Side-chain replacements in a minibinder for a GyrI-like protein

The target is a bacterial GyrI-like small molecule binding domain-containing protein.

Target sequence: MENLQSVFVQVTQKPKRKVLIKRGIQAEDYFSYCGEVGCDVWGLLSSMDSLCGEPVCLWLPEAYKKPKTSSYVQGVGVKADFSGTIPDGFDVITLPASEYLMFQGEPFREEDYNEAILALQHAMERYDPAVIGYEWDDESPRIQMEPRGERGYIELRAVKRRGARQKKGL

Starting binder sequence: SELNNDDPDAPYALVINGRRYGLSEEKLEEQLEEIAEEYGLSEFFKKMTLEKFAVQKAAGLKKPTVYLFIDPRN

Every structure described here, and every gain, loss or lack of effect, is a computational estimate rather than a measurement.

The first trial takes the starting binder as the parent sequence and makes the loop replacement S42K, which seems to hurt predicted binding severely. Binder S42 only grazes target E106. A lysine might be expected to pair with that glutamate, but the variant cannot be placed reliably on the target, so there are no new contacts to explain the loss.

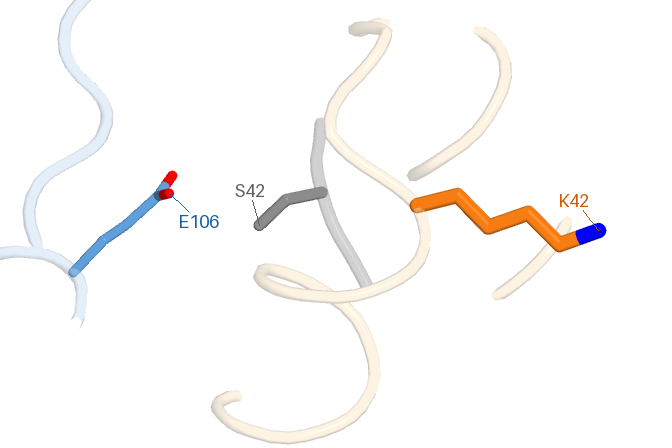
S42K laid onto the parent's pose near target E106, with the old side chain in gray, the new one in orange and the target in blue. Only one of the repeated predictions is pictured each time, with dashes for its possible hydrogen bonds; the discussion ignores those that don't recur across predictions.

If the binder is given F69L, in its third strand, it is predicted to bind far worse. Binder F69 makes a backbone hydrogen bond with target V7 and rests its ring against target A123, R126 and Y127. Leucine keeps the backbone bond and the Y127 contact, but exchanges A123 and R126 for target V9. Nearby, binder D71 loses its hydrogen bond to target H122 and its packing against A123. The shorter side chain probably cannot bridge the target's strand and helix as the ring does.

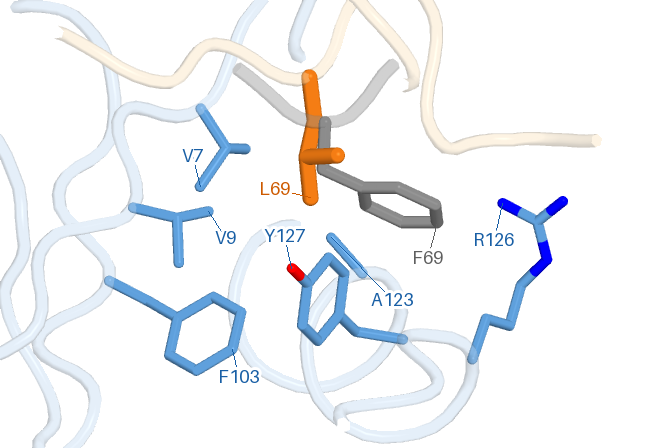
F69L among target V7, V9, F103, A123, R126 and Y127.

V66M, in the same strand, is computed to be strongly unfavorable. Valine and methionine both lie against target F8, so the contacts alone do not explain the difference. One possibility is that a compact, beta-branched residue supports the strand better than a long, flexible one.

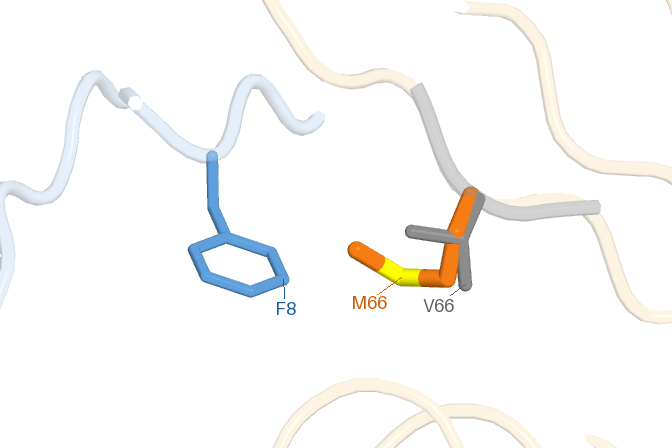
V66M beside target F8.

The next trial, F45M in the binder's second helix, seems not to matter for predicted binding. Phenylalanine only brushes target F8, whereas methionine settles against target S6, F8 and E106. However, binder F44 loses contact with F8, and binder L68 with S6. The gains and losses may cancel, and the parent sequence keeps F45.

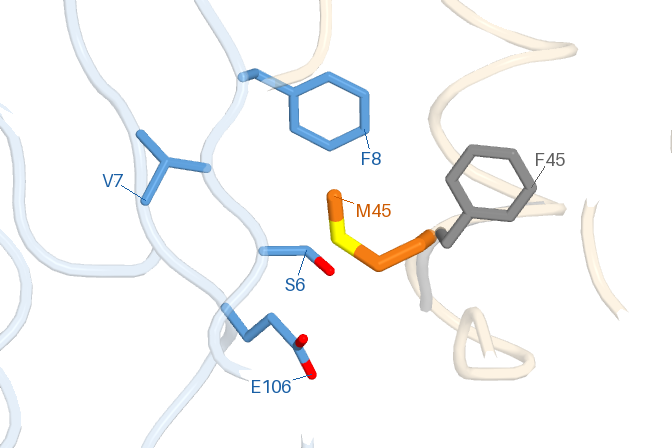
F45M with target S6, V7, F8 and E106.

With M48L, one turn along that helix, the binder is expected to bind much more weakly. Both side chains touch target F8, although with leucine present binder F44 no longer does. Methionine's unbranched chain may fit beside the aromatic ring in a way that the forked end of leucine cannot.

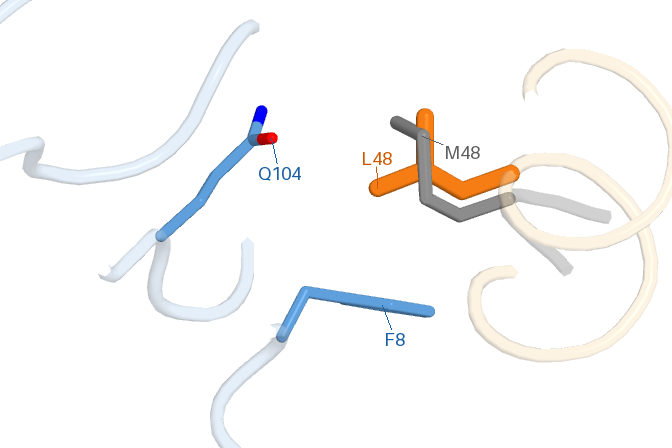
M48L near target F8 and Q104.

F44T, also in the second helix, has no appreciable effect on modelled binding. The phenylalanine covers target F8, E106 and P107, while threonine just reaches the last two. Binder M48 gains a contact with target Q104, and binder K52 loses its hydrogen bond to target Q10. Giving up so much packing at so little cost suggests that the ring is dispensable, but the parent sequence stays unchanged.

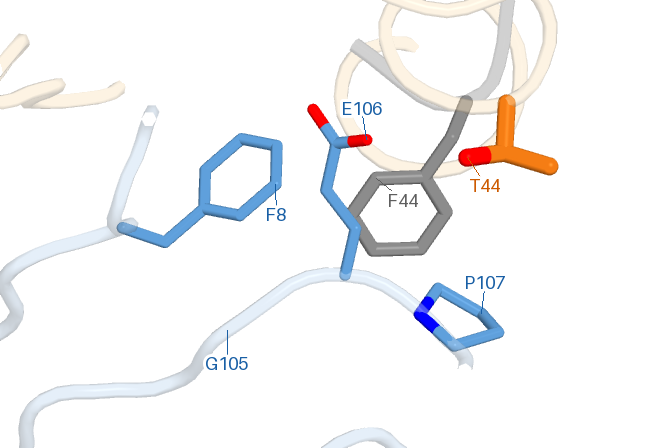
F44T with target F8, G105, E106 and P107.

R73L, in the loop at the binder's C terminus, seems to hurt predicted binding. Arginine lies along target Q5 and A119, and leucine moves over to target H122 and R126. These new contacts apparently do not make up for the old ones, perhaps because a long side chain with a polar tip better suits this largely polar patch.

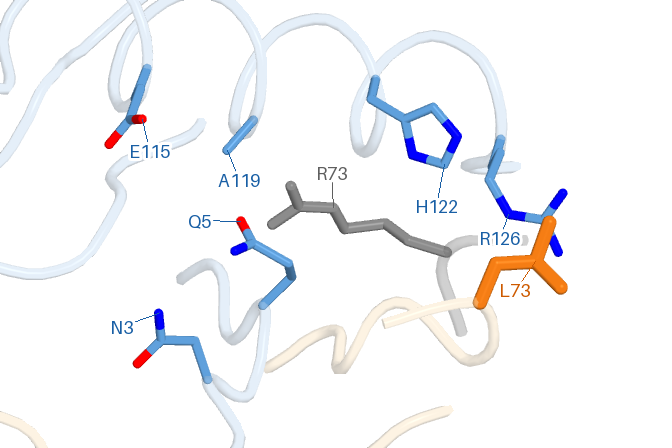
R73L among target N3, Q5, E115, A119, H122 and R126.

If the binder is given F44A, it is predicted to bind better. Of the ring's contacts with target F8, E106 and P107, alanine keeps only P107. Binder M48 now reaches both Q104 and P107 on the target, while binder K52 loses its bond to target Q10. Threonine brings the same changes at Q104 and Q10 without benefit, so the advantage may lie in a methyl group small enough to sit against the proline and admit M48 beside it. F44A enters the parent sequence.

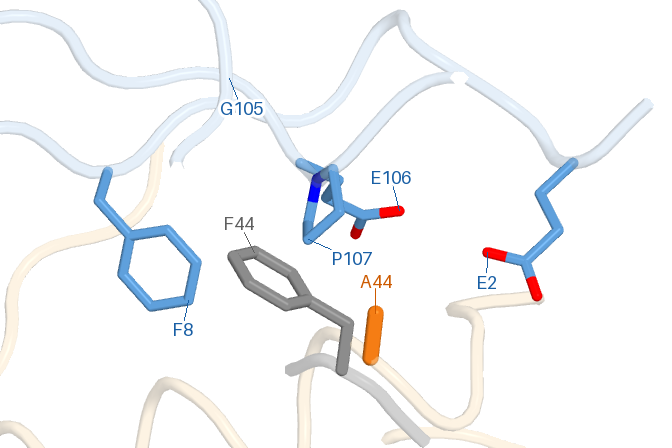
F44A with target E2, F8, G105, E106 and P107.

On this new parent, the loop replacement K62E seems to make no difference to predicted binding. Neither lysine nor glutamate keeps up any contact with the target, which probably explains why the charge can be reversed. Binder F45 gains packing against target F8 without evident benefit, and K62 is retained.

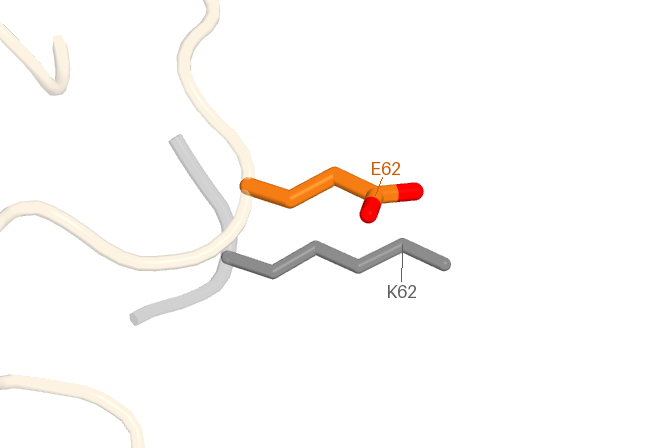
K62E, with no target residue close enough to be drawn.

Given F69L, now alongside A44, the binder is expected to bind worse than its parent. The backbone bond to target V7 survives, as does packing against Y127, but side-chain contacts with target V7, A123 and R126 give way to V9 and F103. Binder K52 regains its bond to target Q10. In both backgrounds, leucine lets go of A123 and R126, which suggests that reaching this target helix is an important job of the ring.

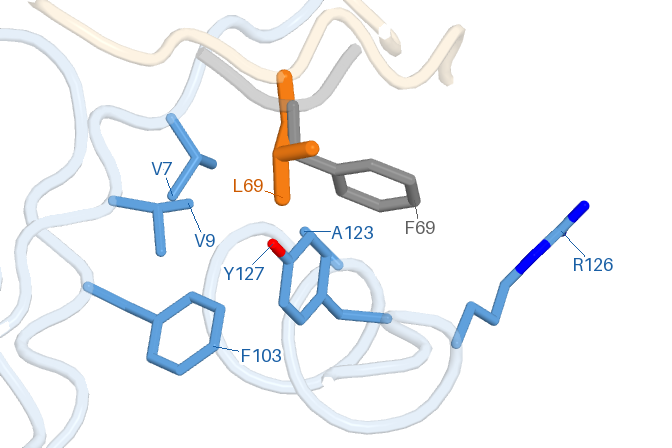
F69L in the A44 background, among target V7, V9, F103, A123, R126 and Y127.

Y67Q, in the third strand, is computed to be about neutral. Tyrosine makes a backbone hydrogen bond with target V9 and leans against V9 and I132. Glutamine loses only the I132 contact. The backbone pairing thus appears to matter more than the aromatic ring here, and the parent sequence keeps Y67.

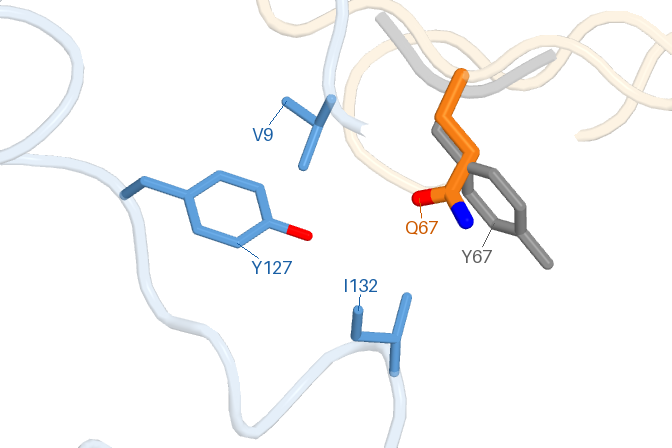
Y67Q near target V9, Y127 and I132.

F69P seems to do great harm to predicted binding. Whereas phenylalanine pairs with target V7 and touches V7, A123, R126 and Y127, the proline variant has no dependable bound arrangement. Proline lacks an amide hydrogen and restricts the backbone, so it probably disrupts the strand pairing as well as removing the aromatic packing.

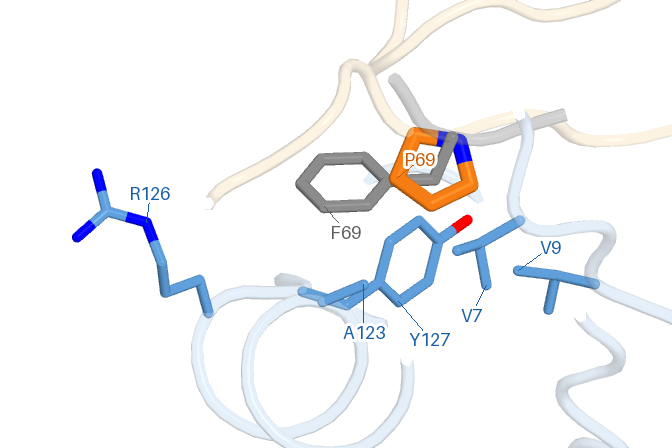
F69P with target V7, V9, A123, R126 and Y127.

If the binder receives D71T, further along the strand, it is predicted to bind more tightly. Both residues make a backbone hydrogen bond with target Q5 and sit against Q5 and A123, but threonine gives up aspartate's salt bridge to target R126. Elsewhere, binder F45 gains contacts with target S6, F8 and E106, and binder S42 loses a hydrogen bond it makes to E106 in the parent. Threonine's preference for strands, together with the added helix packing, may outweigh the lost charge pair. D71T joins F44A in the parent sequence.

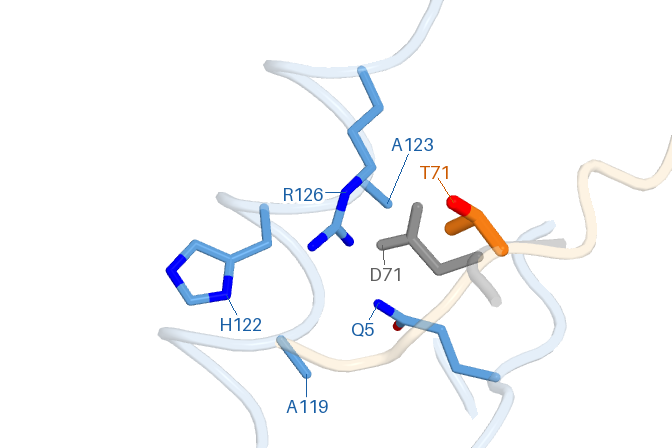
D71T among target Q5, A119, H122, A123 and R126.

The adjacent replacement I70L has essentially no effect on modelled binding. Isoleucine touches target L4 and S6, and leucine only S6. Binder L68 picks up a contact with S6, while binder F45 loses its packing against S6, F8 and E106. Since that loss costs little, the same F45 contacts are unlikely to be the whole explanation for D71T. I70 is retained.

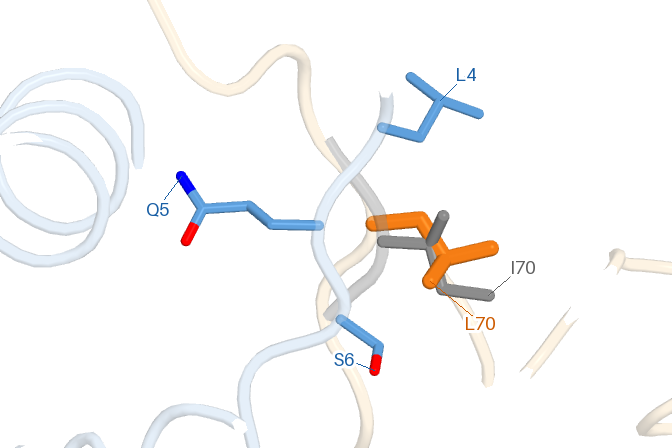
I70L beside target L4, Q5 and S6.

F45V, in the second helix, seems to help predicted binding. Valine meets the same target residues as phenylalanine, namely S6, F8 and E106, and binder I70 loses its contact with S6, so the contacts offer no clear explanation. A compact side chain may fit between the helix and the target more easily. That would agree with the lack of benefit from the longer methionine, although that trial uses a different parent. F45V is carried forward.

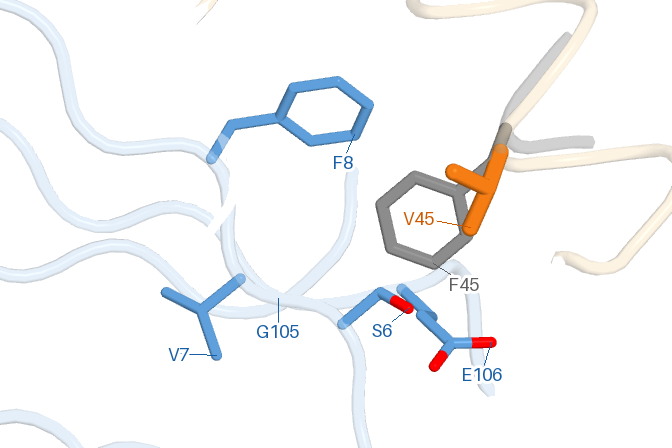
F45V with target S6, V7, F8, G105 and E106.

The best design in the series combines F44A, F45V and D71T. It is predicted to bind far better than the starting binder, and its interface is modelled with confidence.

Final binder sequence: SELNNDDPDAPYALVINGRRYGLSEEKLEEQLEEIAEEYGLSEAVKKMTLEKFAVQKAAGLKKPTVYLFITPRN

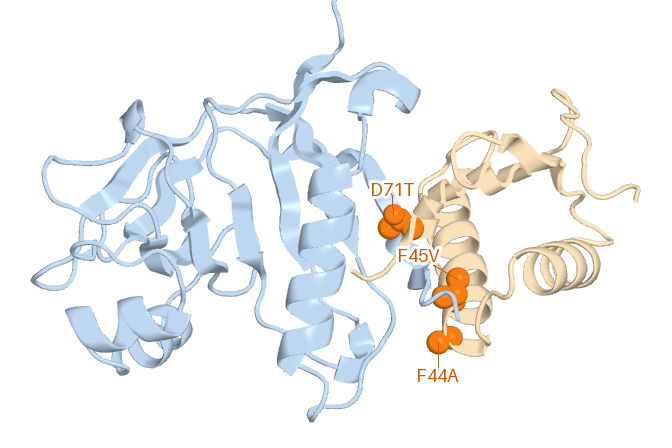
The whole final complex, with the target in pale blue, the binder in pale orange and the side chains from F44A, F45V and D71T as orange spheres.

For this target, the predictions favor a binder strand that pairs with the target's N-terminal strand. Binder positions 67, 69 and 71 make backbone hydrogen bonds with target V9, V7 and Q5, and binder R73 continues the pairing to target N3. The preferred side chains are valine at 66 against target F8, phenylalanine at 69 against target A123, R126 and Y127, and threonine at 71, which in the final design hydrogen bonds to R126. Positions 67 and 70 are more forgiving, accepting glutamine and leucine respectively.

On the binder's helix, the predictions favor small nonpolar residues near a flexible one: alanine at 44 against target P107, valine at 45 against target S6, F8 and E106, and methionine at 48 across target F8, Q104 and P107. Binder K52 adds packing against F8 and a hydrogen bond to Q104. The replacements to avoid, on the same computed evidence, are lysine at 42, leucine at 48 or 73, methionine at 66, and leucine or proline at 69.